The binder covered a surface formed mainly by two helices of a Pseudomonas DUF3077 domain-containing protein and the loop between them. The helices offered a mostly nonpolar patch, while the loop added arginines, serines and exposed backbone.

Target sequence: MKPVDCSLPETIMTVDRTAEPGIPIDAITAACSRADAVLHFLMAEFNGESDRRSADYLICNALWGVQGLLEQIRALALYGDATSIPVDRKGGVE

Starting minibinder, 87 residues long: SKSFAEKLPDGPYKELYQEVLELVKKDPEDSEAVKKALEKIAEEADKVDDAEVVANSLLFVGLNSKNPKIAEPFFKLAFEIAKDDND

In silico complex, binder last:
Amino acid sequence: MKPVDCSLPETIMTVDRTAEPGIPIDAITAACSRADAVLHFLMAEFNGESDRRSADYLICNALWGVQGLLEQIRALALYGDATSIPVDRKGGVE
Amino acid sequence: SKSFAEKLPDGPYKELYQEVLELVKKDPEDSEAVKKALEKIAEEADKVDDAEVVANSLLFVGLNSKNPKIAEPFFKLAFEIAKDDND
């Protein structure tokens, strides 16, 4: 059984170099919510609520997809760290 | 490595998949466009005699959607197809 390759460029969102500097909170939150949505479907198959089980190829690829989303979240967080402006001077230009 | 779209069999499903993928990457505000896209790809999916390819492609669409509300129905369909395939 061959899984979907979630590591391909079209699968894993990369940080857009034209993006505004700072912590990309909306993108991070969206990636988290997307991972939560996939996990919700996965957990429903194993928590006694389902009498059917998806074929292994989908379960494996969904888990691999969640790992890809974690990679995206980490990349977004590192981008934010690298481009953040300290907030200890409100309205100031640094 | 090749994009997943290049691994799909040539035909109406592959063309529609590519259109749907580009739509969900843009985080569309037009919920009717997304709903129609989902209905079209679900209809074409029934014509493809390879449940694994179809289910994986729909999972991939969901994973590439910027908006989780857009992603959820694609995940739901992928999991249903994979459950039917496992029966």

The binder's third helix lay along the target from Tyr57 to Gly65. Its fourth crossed target Val38, Phe41 and Leu58 and ended beside the loop bearing Arg52. Each design made substitutions in the template, meaning the best binder so far. All structures, and all gains, losses or unchanged outcomes, were estimated by computation rather than measured.

## Design 1

Changing Leu63 to Met and Glu80 to Phe was computed to be strongly unfavorable. Leu63 had rested against target Gly65, and Glu80 had formed a salt bridge with target Arg52, which phenylalanine cannot do. The variant could not be placed reliably, leaving each substitution's share unknown.

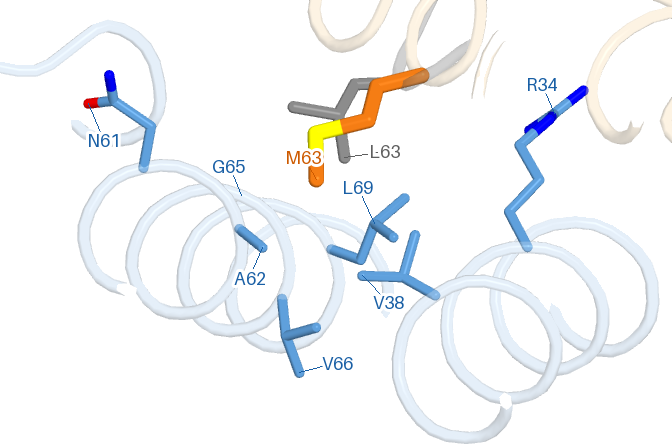
Leu63 to Met near target Gly65 and Leu69, with the old side chain gray, the new one orange and target residues blue. Dashes in these pictures mark polar contacts in a single prediction; the text goes by what most predictions agree on, which may be fewer bonds.

## Design 2

Asn56 to Tyr, Ser65 to Trp and Lys83 to Leu made binding far less likely, by the model. In the template, Asn56 hydrogen-bonded to target Asn61, Ser65 made a backbone hydrogen bond with target Arg34, and Lys83 lay against target Glu45, Arg52 and Ser54. No dependable complex emerged; perhaps the rings crowded sites that had held small polar residues.

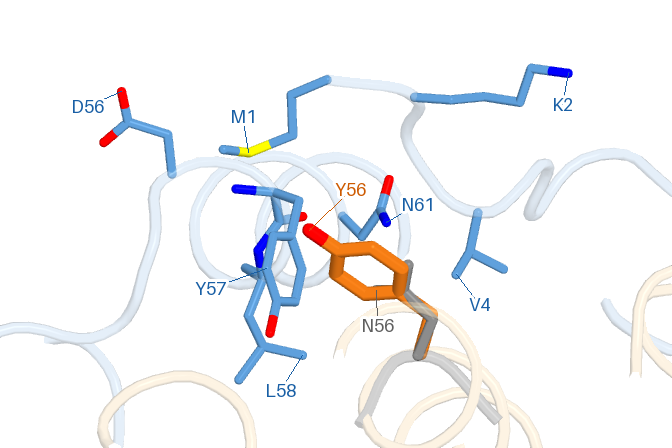
Asn56 to Tyr, overlaid on the template's pose near target Tyr57 and Asn61.

## Design 3

The pairing of Phe75 to Ile with Asp87 to Ile was computed to be unfavorable. Phe75 had spanned target Arg34, Ala37, Val38 and Phe41, whereas isoleucine reached only the last two. The shorter reach may have outweighed a new contact between binder Leu63 and target Val38, although position 87 also lost a faint touch on target Arg52.

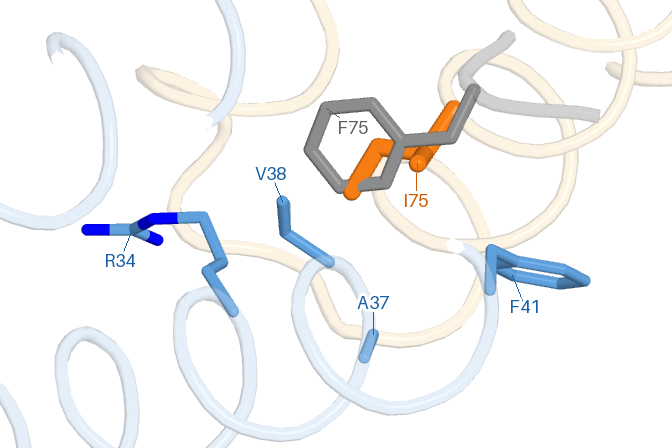
Phe75 to Ile beside target Arg34, Ala37, Val38 and Phe41.

## Design 4

With Lys2 to Arg, Glu52 to Asp and Leu59 to Ala, the model found the design much less likely to bind. Lys2 had no lasting target contact, but Glu52 had leaned on target Tyr57, and Leu59 on target Leu58, Asn61 and Ala62. Shortening both plausibly removed useful packing, though the new arrangement was too uncertain to tell.

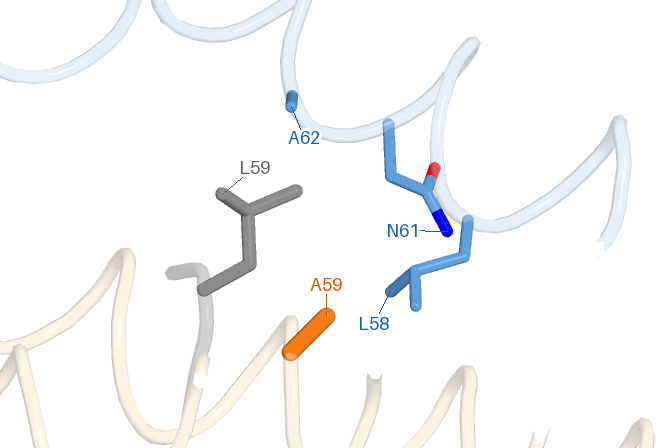
Leu59 to Ala beside target Leu58, Asn61 and Ala62.

## Design 5

Glu52 to Ile, Leu63 to Glu and Asp85 to Glu were together computed to be highly unfavorable. Target Tyr57 had packed against Glu52 and hydrogen-bonded with Asp85. The variant found no convincing placement. One possible cost was putting a charge where Leu63 had covered target Gly65, since carboxylates are expensive to remove from water.

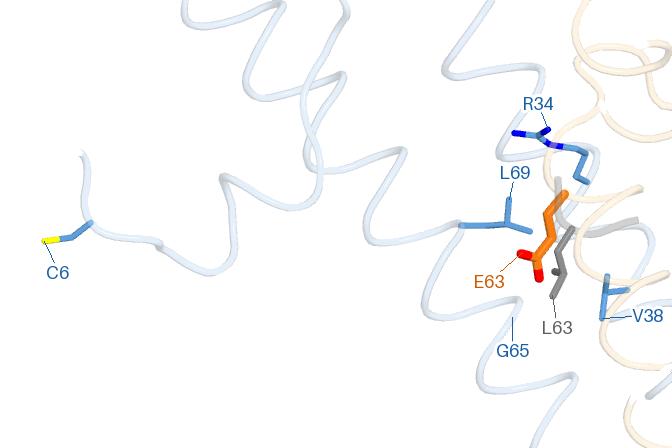
Leu63 to Glu near target Arg34, Val38, Gly65 and Leu69.

## Design 6

A design carrying Ala71 to Met, Phe79 to Ala and Glu80 to Asp was less likely to bind, by the model. Phe79 had touched target Phe41, Leu42 and Leu58; alanine kept only Phe41. The shorter Asp80 lost the salt bridge to target Arg52. Met71 gained packing on target Arg34 and Ala37, but this and other new contacts apparently did not compensate.

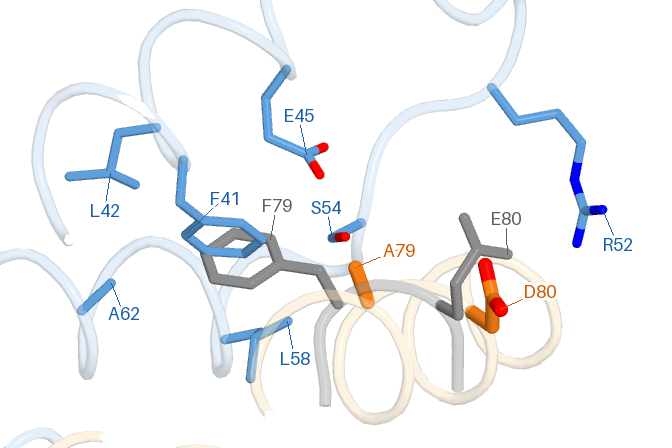
Phe79 to Ala and Glu80 to Asp near target Phe41, Leu42, Arg52 and Leu58.

## Design 7

Combining Leu59 to Ile and Phe79 to Gly was computed to be very unfavorable. Both original side chains had pressed on target Leu58. Deleting the ring while moving the leucine's branch point probably loosened this nonpolar cluster, but there was no trustworthy structure to confirm it.

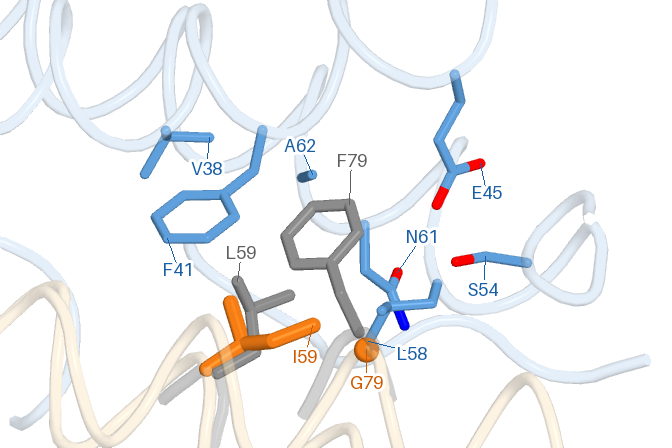
Phe79 to Gly and Leu59 to Ile, overlaid on the template's pose near target Phe41 and Leu58.

## Design 8

After Leu59 to Ala and Asp85 to Ile, modelled binding was far less likely. The binder's position was unresolved. Alanine offers little of the surface that Leu59 had laid on target Leu58, Asn61 and Ala62, and an isoleucine side chain cannot replace Asp85's hydrogen bond to target Tyr57. Either loss could have mattered.

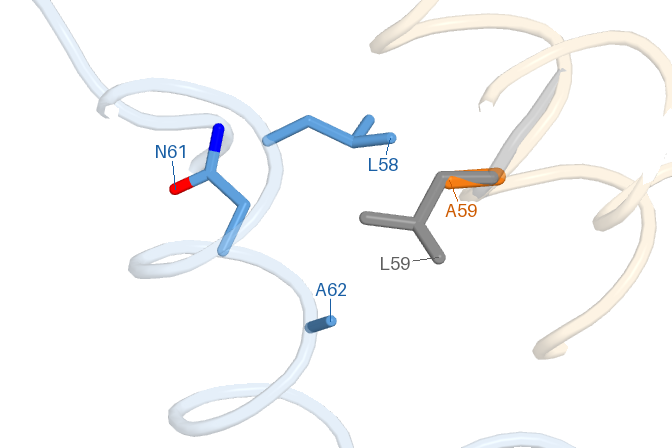
Leu59 to Ala, overlaid on the template's pose beside target Leu58, Asn61 and Ala62.

## Design 9

Asn56 to His, Ser65 to Leu and Asp84 to Glu came out as strongly unfavorable in the computation. His56 still touched target Asn61 but lacked the hydrogen bond, and Leu65 only grazed target Arg34. Positions 84 and 80 both lost their salt bridges to target Arg52, suggesting that weakened polar contacts lay behind the drop.

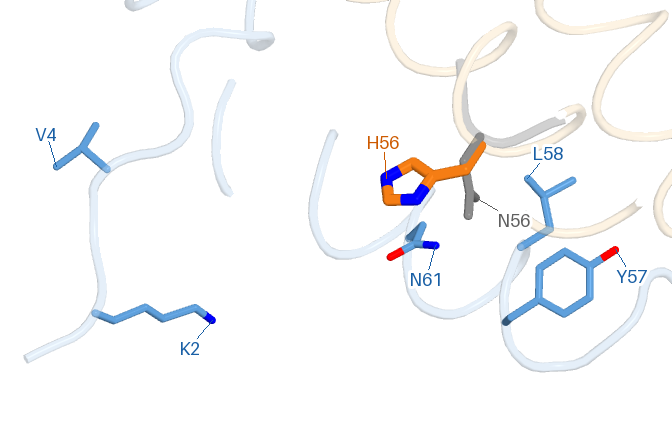
Asn56 to His near target Tyr57, Leu58 and Asn61.

## Design 10

Pro68 to Leu with Asp87 to Ser made the design more likely to bind, by the model. Pro68 had sat against target Ser33, while leucine only brushed Ser33 and Ala37. Ser87 gave up a marginal contact with target Arg52. These contacts did not explain the gain. Both substitutions entered the template.

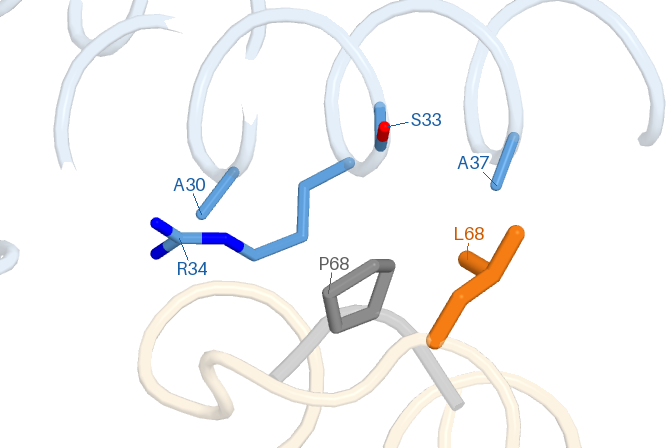
Pro68 to Leu near target Ser33 and Ala37.

## Design 11

Lys25 to Arg, Ser65 to Ala and Leu68 to Gly were computed to be favorable, and all three were carried forward. Position 25 stayed off the interface, and Ala65 kept the backbone hydrogen bond with target Arg34. Gly68 gained one with target Ser33, while binder Phe79 added packing on target Val38 and Glu45. Glycine may have allowed a closer approach, though its effect was not isolated.

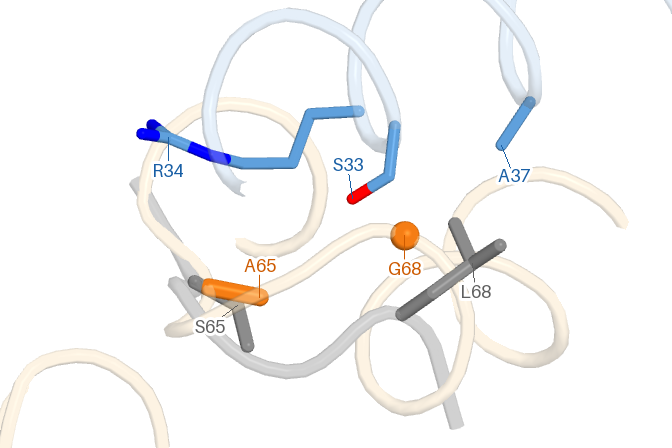
Leu68 to Gly and Ser65 to Ala beside target Ser33, Arg34 and Ala37.

## Design 12

Changing Glu15 to Asp and Tyr17 to Ala lowered the modelled likelihood of binding. Neither first-helix position held a target contact before or after. Elsewhere, binder Lys7 met target Trp64, and binder Ala82 left target Tyr57. The cost may have been indirect, through the binder's own fold.

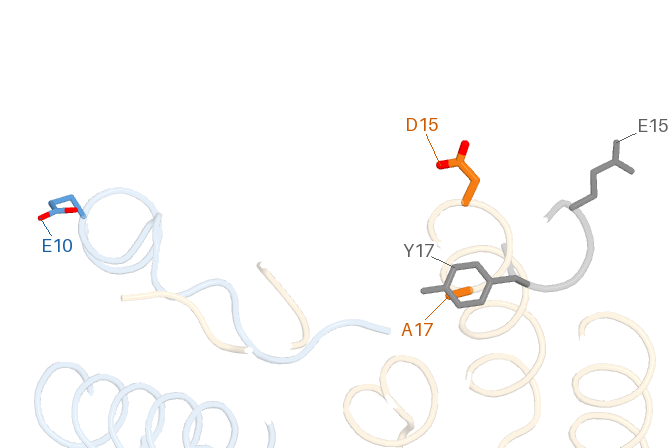
Tyr17 to Ala and Glu15 to Asp, shown with target Glu10.

## Design 13

For Glu52 to Val, Asn56 to Tyr and Ala78 to Val, the computed effect was highly unfavorable. The original residues had met target Tyr57, Asn61 and Leu58, respectively. Extra bulk at 56 or 78 might have pushed the helices apart, but the model settled on no clear complex.

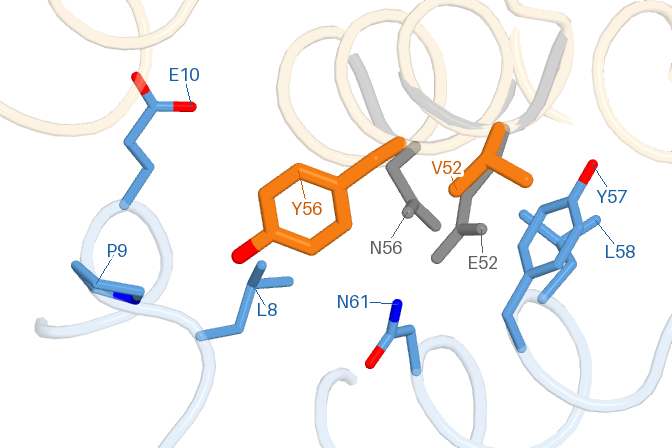
Asn56 to Tyr and Glu52 to Val, overlaid on the template's pose near target Tyr57 and Asn61.

## Design 14

Phe4 to Leu, Phe75 to Val and Ala78 to Met left the design much less likely to bind, by the model. Leu4 merely skimmed target Glu10, and Val75 no longer reached target Ala37. Met78 still touched target Leu58, but binder Leu59 lost that contact, and binder Ala82 lost its backbone hydrogen bond with target Ala55. The longer methionine may have acted as a wedge.

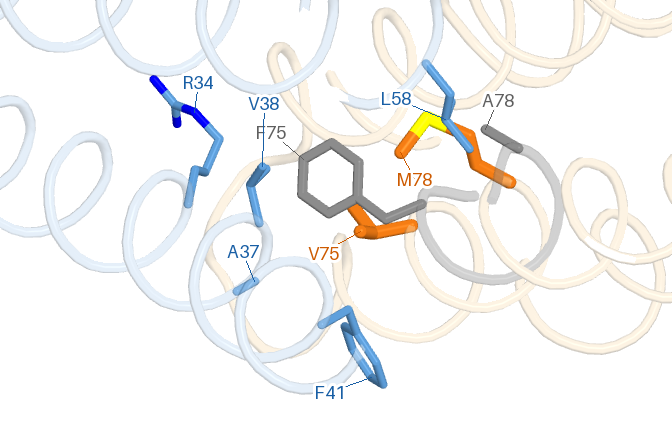
Phe75 to Val and Ala78 to Met near target Val38, Phe41 and Leu58.

## Design 15

In the binder, Ala55 to Leu plus Lys66 to His was computed to be very unfavorable. Both positions had made only glancing contacts. Now Leu55 packed on target Tyr57 and Leu58, and His66 made a backbone hydrogen bond with target Arg34. However, binder Ala78 lost target Leu58, and Phe79 lost target Val38 and Ser54. The new contacts seemingly displaced more valuable ones.

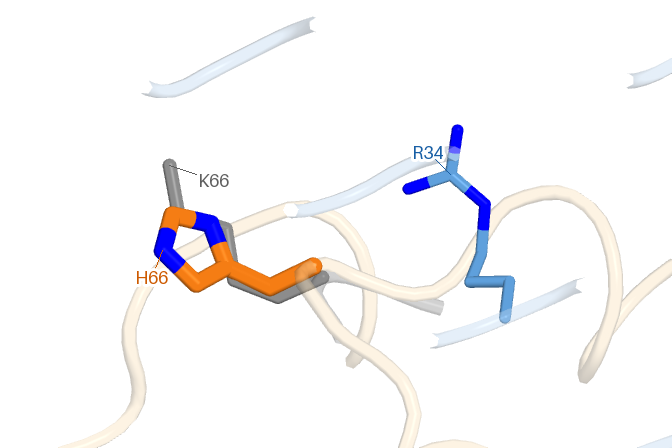
Lys66 to His beside target Arg34.

## Design 16

With Ala51 to Ser and Phe79 to Glu, binding became far less likely in the model. Ala51 had hardly reached target Tyr57, whereas Phe79 had nestled among target Val38, Phe41, Leu42, Glu45 and Leu58. No reliable structure resulted, but an acid in that oily site, near another acid, was the likelier cause.

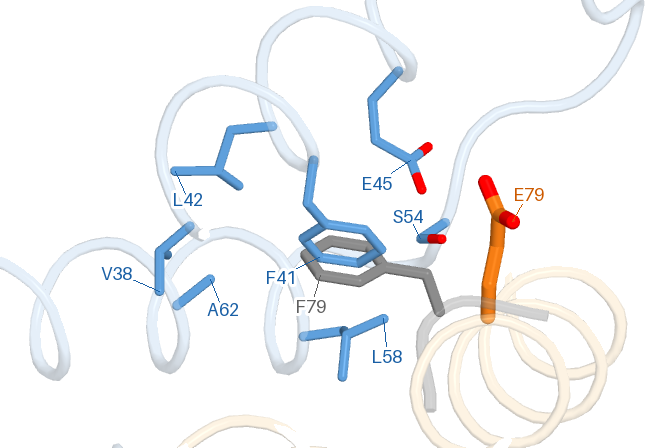
Phe79 to Glu among target Val38, Phe41, Leu42, Glu45 and Leu58.

## Design 17

Glu52 to Gln, Ala55 to Leu and Asn86 to Thr were computed to be strongly unfavorable. Binder positions 52 and 55 had faced target Tyr57, while Asn86 had hydrogen-bonded to the backbone of target Arg53. The new geometry was uncertain. Leucine may again have crowded the interface, or threonine may have fallen short of the loop.

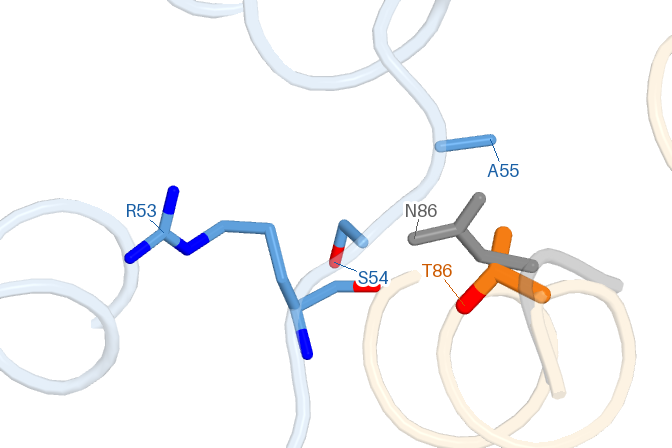
Asn86 to Thr, overlaid on the template's pose beside target Arg53, Ser54 and Ala55.

## Design 18

The combination of Glu52 to Trp, Ala65 to Tyr and Phe75 to Ile was much less likely to bind, by the model. All three positions kept their target partners: Tyr57 for Trp52, Arg34 for Tyr65, and Ala37, Val38 and Phe41 for Ile75. Target Val38 exchanged contact with binder Phe79 for Leu63. Such modest shifts left the large drop unexplained.

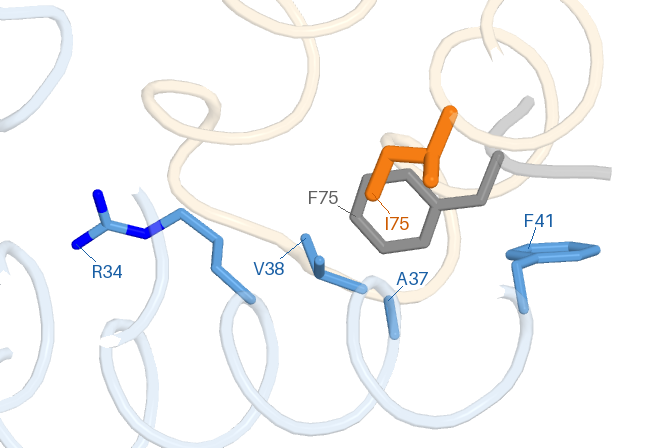
Phe75 to Ile near target Ala37, Val38 and Phe41.

## Design 19

Together, Glu52 to Phe, Ala65 to Gly and Phe75 to Met were computed to be highly unfavorable. No credible placement was found. Glycine may have loosened the binder loop beside target Arg34, and methionine may have fitted target Ala37, Val38 and Phe41 less well than the flat ring. The change facing target Tyr57 could also have contributed.

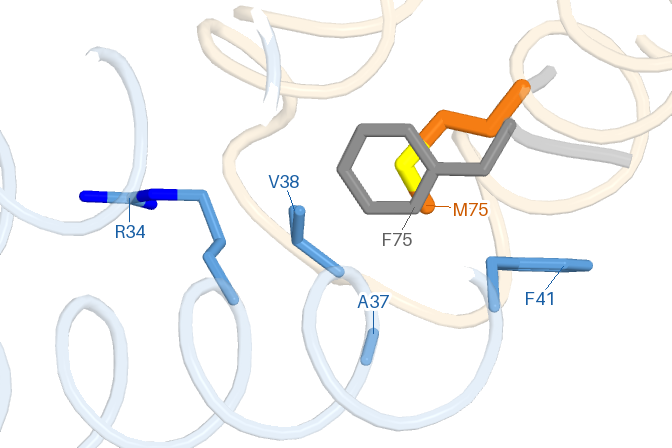
Phe75 to Met near target Ala37, Val38 and Phe41.

## What the target wanted

Design 11 was the best overall and, by the model, far more likely to bind than the start. It carried Lys25 to Arg, Ser65 to Ala, Pro68 to Gly and Asp87 to Ser, and its interface was predicted with confidence.

Final sequence: SKSFAEKLPDGPYKELYQEVLELVRKDPEDSEAVKKALEKIAEEADKVDDAEVVANSLLFVGLNAKNGKIAEPFFKLAFEIAKDDNS

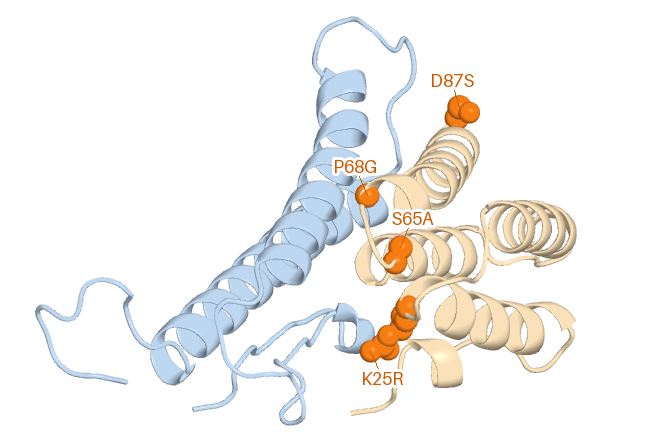
The final complex, with the target pale blue, the binder pale orange and side chains that differ from the start as orange spheres.

The predictions favored a nonpolar center: phenylalanines at binder positions 75 and 79 over target Val38 and Phe41, and leucines at 59 and 63 along the target helix from Leu58 to Leu69. They favored small binder residues where the chains ran close, with alanine at 55, 65 and 78 and glycine at 68. Around the rim, the preferred design paired binder Asn56 with target Asn61, Glu52 and Asp85 with target Tyr57, Glu80 and Asp84 with target Arg52, and Asn86 with the target loop's backbone.

Because substitutions always came in groups, these preferences remained inferences. On that evidence, the predictions argued against shrinking or charging the central nonpolar residues, disrupting the rim's polar pairs, or adding bulk beside target Leu58.